# Mutating an antibody Fv against a Sphingobacterium HPt domain-containing protein

Target, an HPt domain-containing protein from Sphingobacterium: MSKYLYIQPDLIKNNMFGDDQMIKTFIGMYLTHCQTDFNNLSQAVEQQDLAEISSKAHHMKPTMAYIGAKELHVQFQVLETAARRGTDLALILPLFHDLKKQFNHVMMELDHFYSSLS

Starting Fv, numbered sequentially within VH and VL: VH: QVQLVQSGAEVRKPGASVKVSCKASGDTSSNYIISWVRQAPGQGLEWMGSILPSYGKAAYAQKFQGRVTITADESTSTAYMELSSLRSEDTAIYYCARQDVFYPEIDSWGKGTLVTVSS VL: DIQMTQSPSTLSASIGDRVTITCRASEGIYDDLAWYQQKPGKAPKLLIYKAGGLESGAPSRFSGSGSGTDFTLTISSLQPDDFATYYCQQGLSLRLTFGGGTKLEIK

All structures were computed, and the binding outcomes were predicted from them rather than measured.

## Trial 1: VH phenylalanine 102 to valine, VL leucine 94 to isoleucine

Modeling suggested that these mutations cost the binder much of its affinity. VH Phe102 in CDR-H3 had rested against target Met29, Tyr30 and His33, and VL Leu94 in CDR-L3 against target Met16, Phe17, Phe26 and Tyr66. The variant could not be placed reliably, perhaps because the β-branched replacements fitted these surfaces poorly.

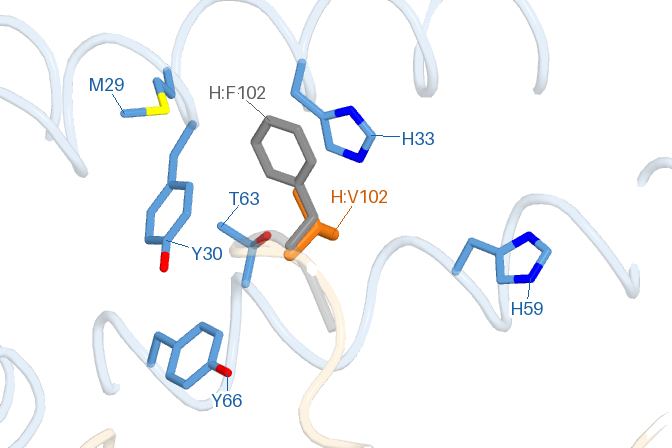
VH phenylalanine 102 to valine, overlaid on the earlier pose near target Met29, Tyr30 and His33, with the old side chain gray, the new orange and the target blue. Each close-up shows one of several predicted models, with close polar atoms joined by dashes; a bond that most other predictions lack is treated as absent in the text.

## Trial 2: VH tyrosine 55 to histidine, VH phenylalanine 102 to leucine

The probable effect on binding was a severe impairment. VH Tyr55 in CDR-H2 had hydrogen-bonded to target Asp19 and touched Gln21 and Met22. No dependable pose emerged, leaving the cause open, although both variants so far had removed the VH Phe102 ring.

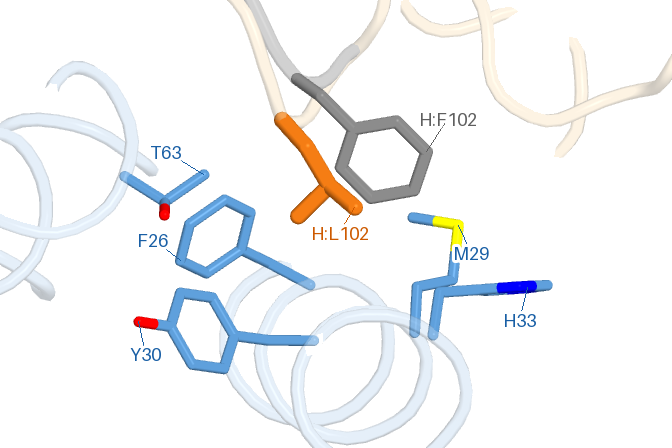
VH phenylalanine 102 to leucine, with target Phe26, Met29, Tyr30 and His33.

## Trial 3: VH lysine 57 to isoleucine, VL glycine 91 to glutamine, VL arginine 95 to tryptophan

As modeled, this combination appeared to impair binding greatly. VH Lys57 had formed a salt bridge with target Asp19, the VL Gly91 backbone had bonded to target Tyr66, and VL Arg95 had lain against target Phe17. Added bulk may have crowded CDR-L3, but the pose was too uncertain to tell.

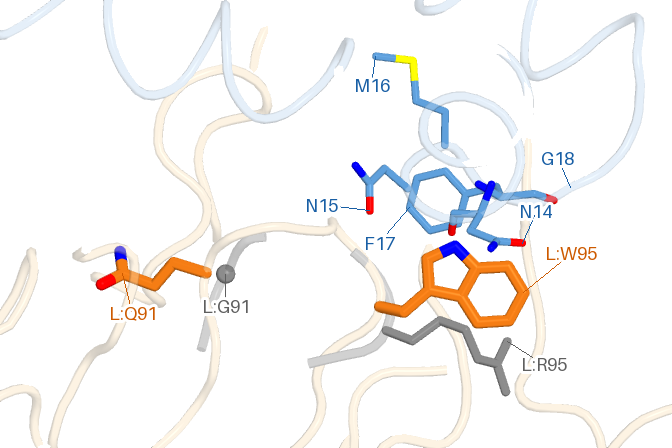
VL glycine 91 to glutamine and arginine 95 to tryptophan, with target Asn15, Met16 and Phe17.

## Trial 4: VH tyrosine 103 to histidine, VL aspartate 32 to glutamate

Modeling suggested that the binder lost affinity. VH Tyr103 had packed against target Pro62, which the smaller histidine only grazed. VL Glu32 in CDR-L1 reached target Pro62 and Ala65 better than aspartate had, but brought charge against nonpolar side chains. VL Gly91 also lost its hydrogen bond to target Tyr66.

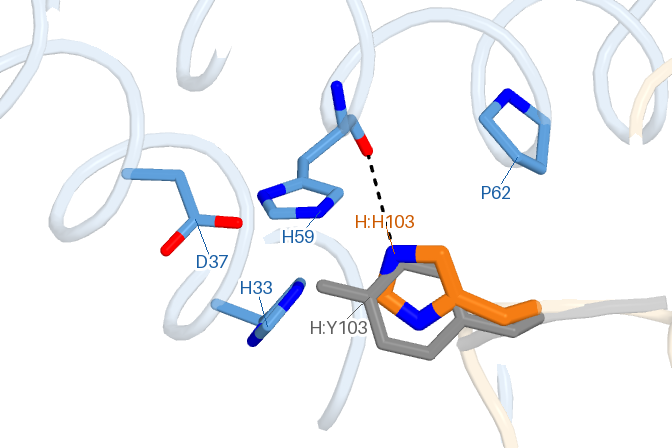
VH tyrosine 103 to histidine, with target His33, His59 and Pro62.

## Trial 5: VH isoleucine 33 to alanine, VL lysine 50 to leucine

Weaker binding was the predicted result. Shortening VH Ile33 in CDR-H1 removed its contact with target Phe26, plausibly exposing hydrophobic surface. VL Leu50 in CDR-L2 kept the lysine's contacts with target His58 and Pro62 but missed Lys61. The hydrogen bond from VH Tyr55 to target Asp19 disappeared too.

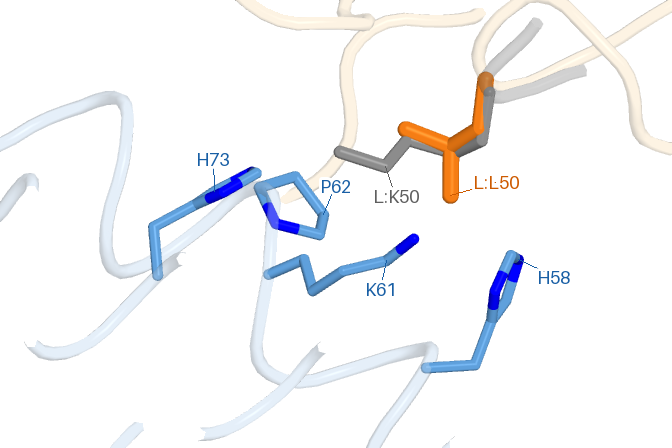
VL lysine 50 to leucine, with target His58, Lys61 and Pro62.

## Trial 6: VH valine 101 to tryptophan, VH proline 104 to methionine

In the model, these mutations appeared to weaken binding sharply. VH Trp101 spread over target Phe26, Met29, Tyr30 and His33 but lacked the valine's backbone hydrogen bond to Tyr30. VH Met104 traded target Pro62 for Met16 and Tyr66. Neighboring VH Phe102 and Tyr103 left target Met29 and Pro62, respectively, so added bulk and the missing proline may have distorted CDR-H3.

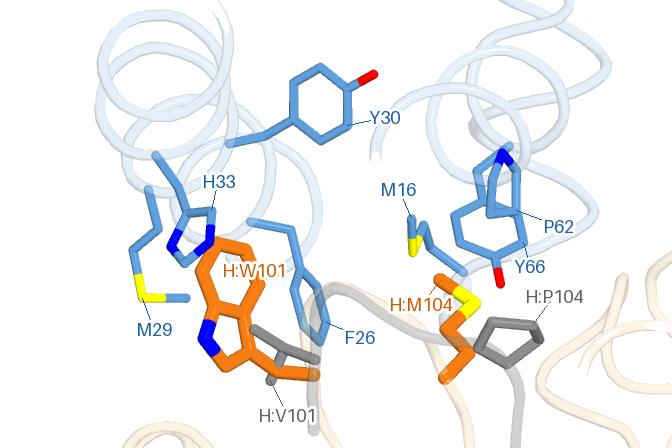
VH valine 101 to tryptophan and proline 104 to methionine, with target Phe26, Tyr30, Pro62 and Tyr66.

## Trial 7: VH leucine 52 to histidine, VL aspartate 32 to tryptophan, VL leucine 94 to tryptophan

Modeling pointed to a large loss of affinity. VH Leu52 had covered target Phe26 and Met29, a greasy surface presumably less suited to histidine. The tryptophans may have been too large for their sites, though no reliable pose was available to check.

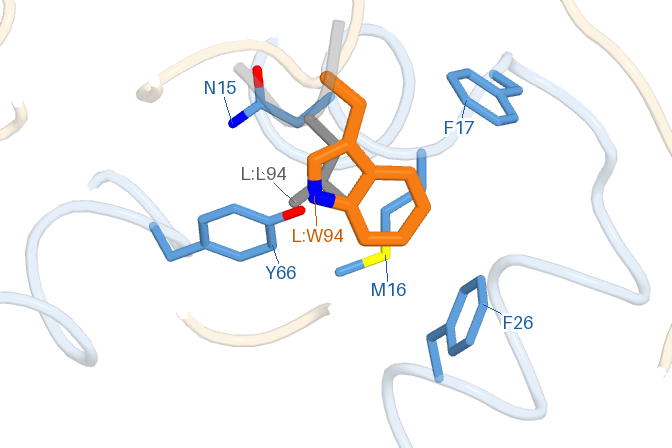
VL leucine 94 to tryptophan, with target Met16, Phe17, Phe26 and Tyr66.

## Trial 8: VL aspartate 31 to glycine, VL leucine 94 to histidine

The probable effect was impaired binding. Glycine eliminated the salt bridge between VL Asp31 and target Lys61. VL His94 kept the leucine's backbone hydrogen bond with target Asn15 and added a bond to Tyr66, but lost Met16. The new bond apparently could not offset those losses.

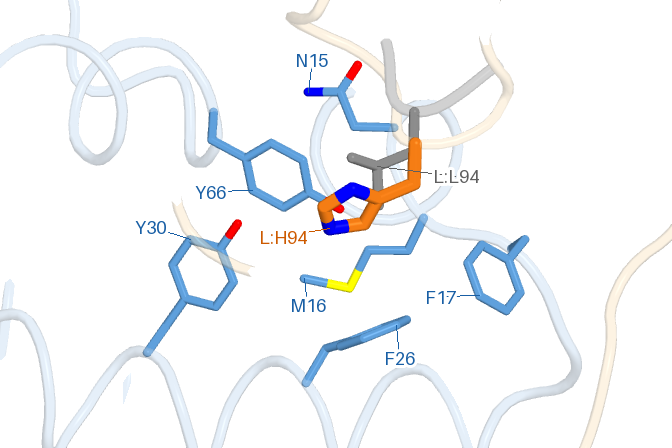
VL leucine 94 to histidine, with target Asn15, Met16, Phe17 and Tyr66.

## Trial 9: VH glutamine 99 to lysine, VL leucine 94 to phenylalanine

The modeled pair appeared to impair binding severely. VH Lys99 hydrogen-bonded to target Tyr66, which glutamine had only brushed, and VL Phe94 retained the leucine's partners. However, VH Ile33 and Leu52 both left target Phe26, and VH Val101 lost its bond to target Tyr30. The larger ring or the new charge may have displaced them.

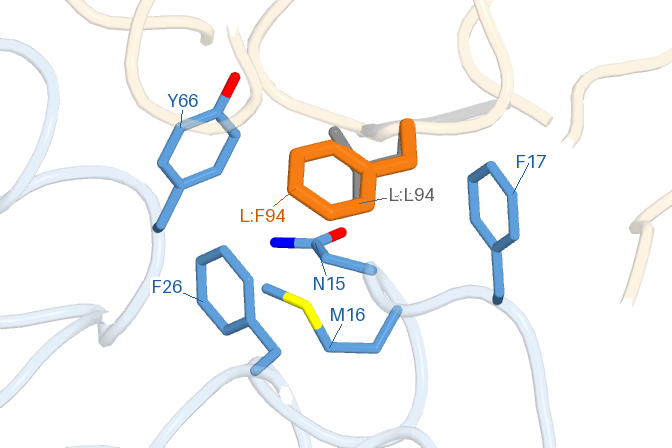
VL leucine 94 to phenylalanine, with target Met16, Phe17, Phe26 and Tyr66.

## Trial 10: VH tyrosine 55 to valine, VL lysine 50 to arginine

Modeling suggested that the binder gained affinity, and this variant replaced the starting design as the baseline. VH Val55 gave up the hydrogen bond to target Asp19 and sat against Gln21 and Thr25. VH Leu52 also reached target Thr25, and VH Lys57 bonded to target Gln21, so the smaller residue may have let CDR-H2 settle against the helix. VL Arg50 only skimmed target His58, His59 and Pro62, making less contact than lysine had; its contribution was unclear.

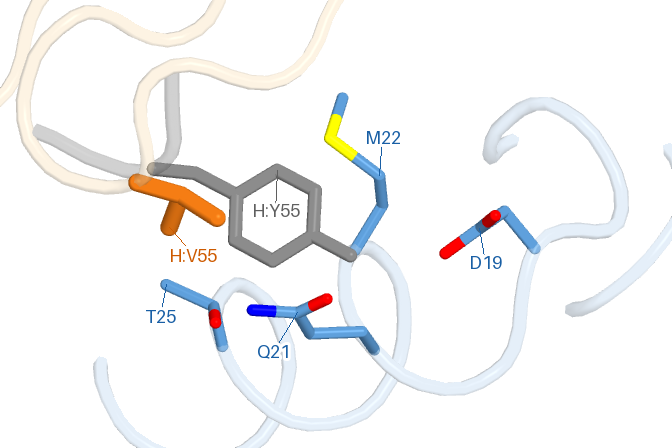
VH tyrosine 55 to valine, with target Asp19, Gln21, Met22 and Thr25.

## Trial 11: VH tyrosine 103 to tryptophan, VL serine 93 to tyrosine

The prediction was binding far weaker than the new baseline's. VH Trp103 still met target His59 and Pro62 but lost the backbone hydrogen bond to Tyr66 that tyrosine had made in that baseline. VL Tyr93 reached target Leu11 and Asn15, where serine had made little contact. VH Trp47 left target Phe17 and VL Tyr30 left target Lys70, suggesting that the larger rings shifted the fit.

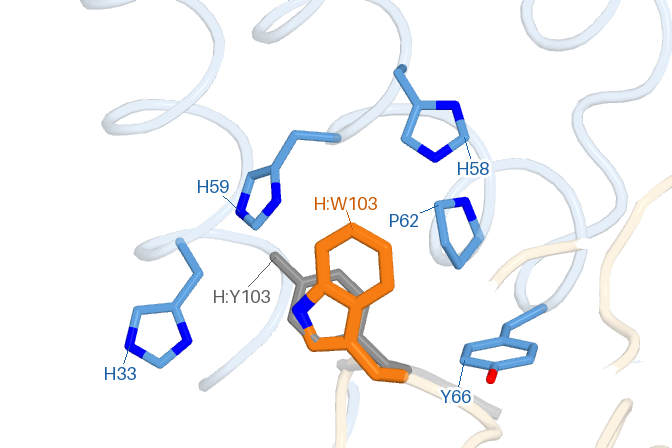
VH tyrosine 103 to tryptophan, with target His59, Pro62 and Tyr66.

## Trial 12: VH serine 50 to lysine, VH tyrosine 103 to glutamate, VL aspartate 32 to glutamate

As modeled, these mutations appeared to reduce binding greatly. VH Glu103 lost target Pro62 and Tyr66 and only grazed His59. VH Lys50 in CDR-H2 reached target Phe17, and VL Glu32 again met target Pro62 and Ala65. Both improved on the shorter residues' reach, but burying charge against nonpolar groups was probably costly.

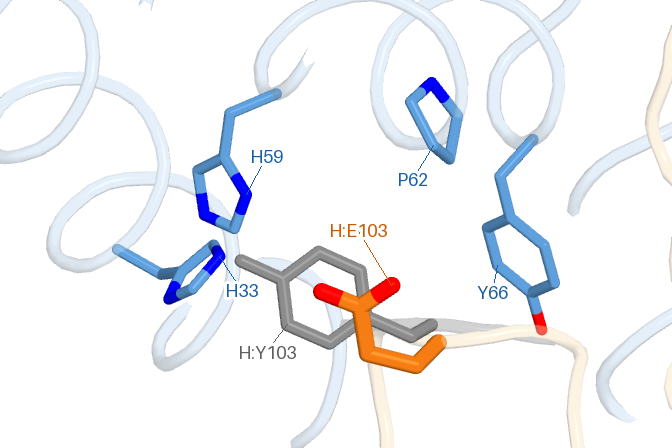
VH tyrosine 103 to glutamate, with target His59, Pro62 and Tyr66.

## Trial 13: VH serine 50 to phenylalanine, VH lysine 57 to leucine, VL aspartate 32 to leucine

Modeling indicated a gain in affinity, and all three mutations entered the baseline. VH Phe50 packed against target Phe17, Met22 and Phe26, where serine had merely brushed Phe17. VH Leu57 gave up the salt bridge to target Asp19 and lay along Gln21, Met22 and Thr25, while VH Val55 lost its contacts. VL Leu32 covered target Pro62, Ala65 and Tyr66. Hydrophobic burial plausibly outweighed the lost salt bridge, though no mutation could be credited alone.

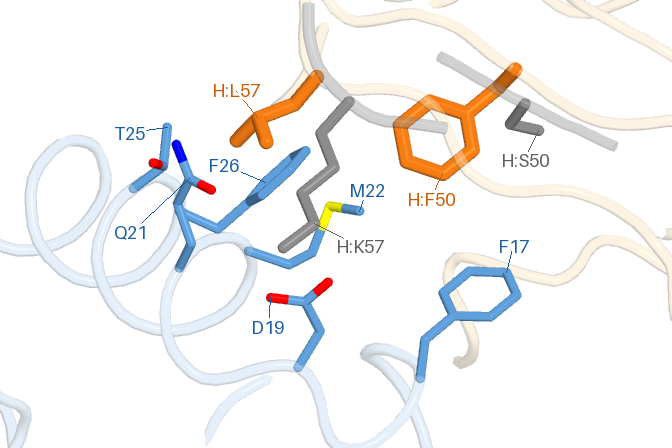
VH serine 50 to phenylalanine and lysine 57 to leucine, with target Phe17, Asp19, Met22 and Phe26.

## Trial 14: VH phenylalanine 102 to tyrosine, VL leucine 32 to arginine

The probable effect on binding was a large impairment. VH Tyr102 retained target Met29, Tyr30 and His33 but lost the phenylalanine's backbone hydrogen bond to Tyr66. VL Arg32 kept the leucine's partners and bonded to the target Pro62 backbone, while VL Arg50 lost a hydrogen bond to target His58. Burying a hydroxyl or a charge may have cost more than the new bond returned.

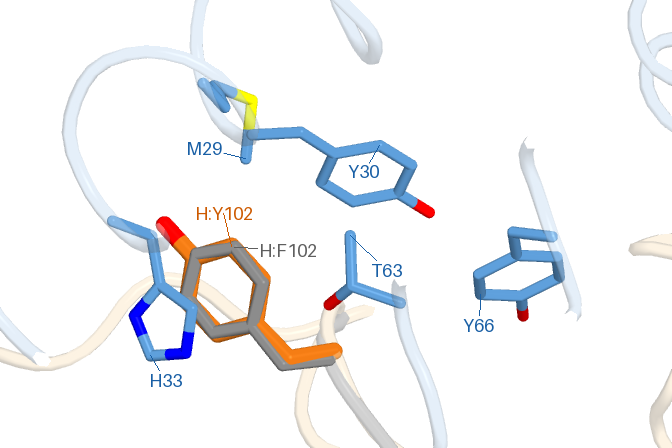
VH phenylalanine 102 to tyrosine, with target Met29, Tyr30, His33 and Tyr66.

## Trial 15: VH phenylalanine 50 to serine, VL tyrosine 30 to isoleucine, VL leucine 32 to proline

The modeled variant appeared to bind much more weakly. Restoring VH Ser50 left only a glancing contact with target Phe17, and VL Pro32 kept target Ala65 but lost Pro62 and Tyr66. VL Ile30 preserved the tyrosine's contacts with target Ala65, Lys70 and His73, so lost packing at the other two sites seemed the likelier cause.

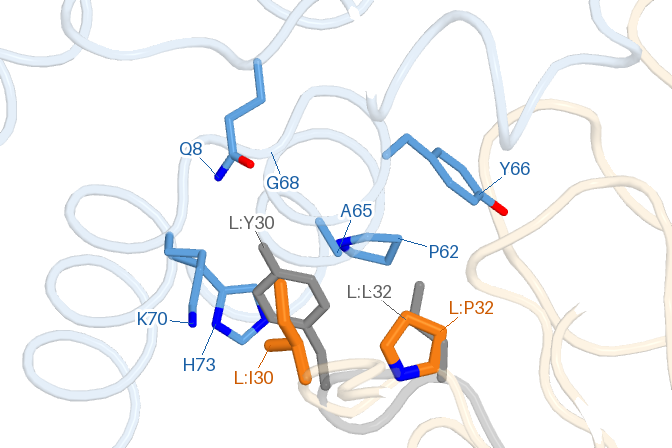
VL tyrosine 30 to isoleucine and leucine 32 to proline, with target Pro62, Ala65, Tyr66 and Lys70.

## The final design and the target's preferences

The best design came from trial 13, with a confidently modeled interface and far stronger predicted binding than the start. It carried VH Phe50, Val55 and Leu57 with VL Leu32 and Arg50.

Final sequence: VH: QVQLVQSGAEVRKPGASVKVSCKASGDTSSNYIISWVRQAPGQGLEWMGFILPSVGLAAYAQKFQGRVTITADESTSTAYMELSSLRSEDTAIYYCARQDVFYPEIDSWGKGTLVTVSS VL: DIQMTQSPSTLSASIGDRVTITCRASEGIYDLLAWYQQKPGKAPKLLIYRAGGLESGAPSRFSGSGSGTDFTLTISSLQPDDFATYYCQQGLSLRLTFGGGTKLEIK

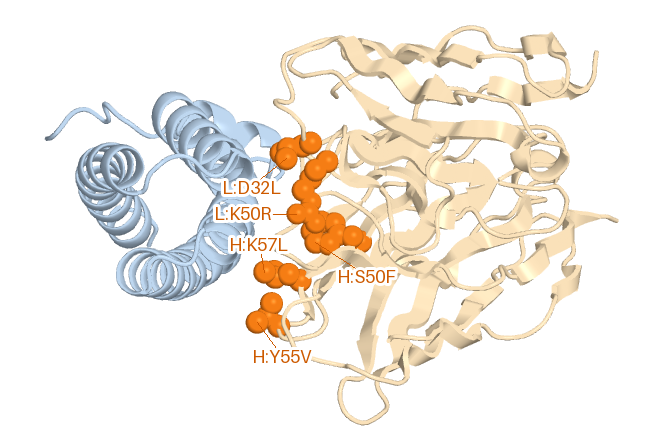
The final complex, with the target pale blue, the binder pale orange and side chains that differ from the start as orange spheres.

The predictions favored hydrophobic coverage of two target regions. Around Phe17, Met22, Phe26 and Met29, they preferred phenylalanine at VH 50 and aliphatic side chains at VH 33, 52 and 57 and VL 94. Around Pro62, Ala65 and Tyr66, they preferred leucine at VL 32, alongside VH Tyr103 and Pro104. VH Phe102 lay against target Met29, Tyr30 and His33. The VL Asp31 salt bridge to target Lys61 and the VL Leu94 backbone bond to target Asn15 persisted, whereas bonds to target Asp19 appeared dispensable.

The predictions disfavored charge at VH 50 or VL 32, tryptophan at the sites tried, and every tested replacement of VH Phe102, VH Tyr103 or VL Leu94, although each came with other mutations. Overall, they favored filling nonpolar gaps with side chains that left neighboring contacts largely intact.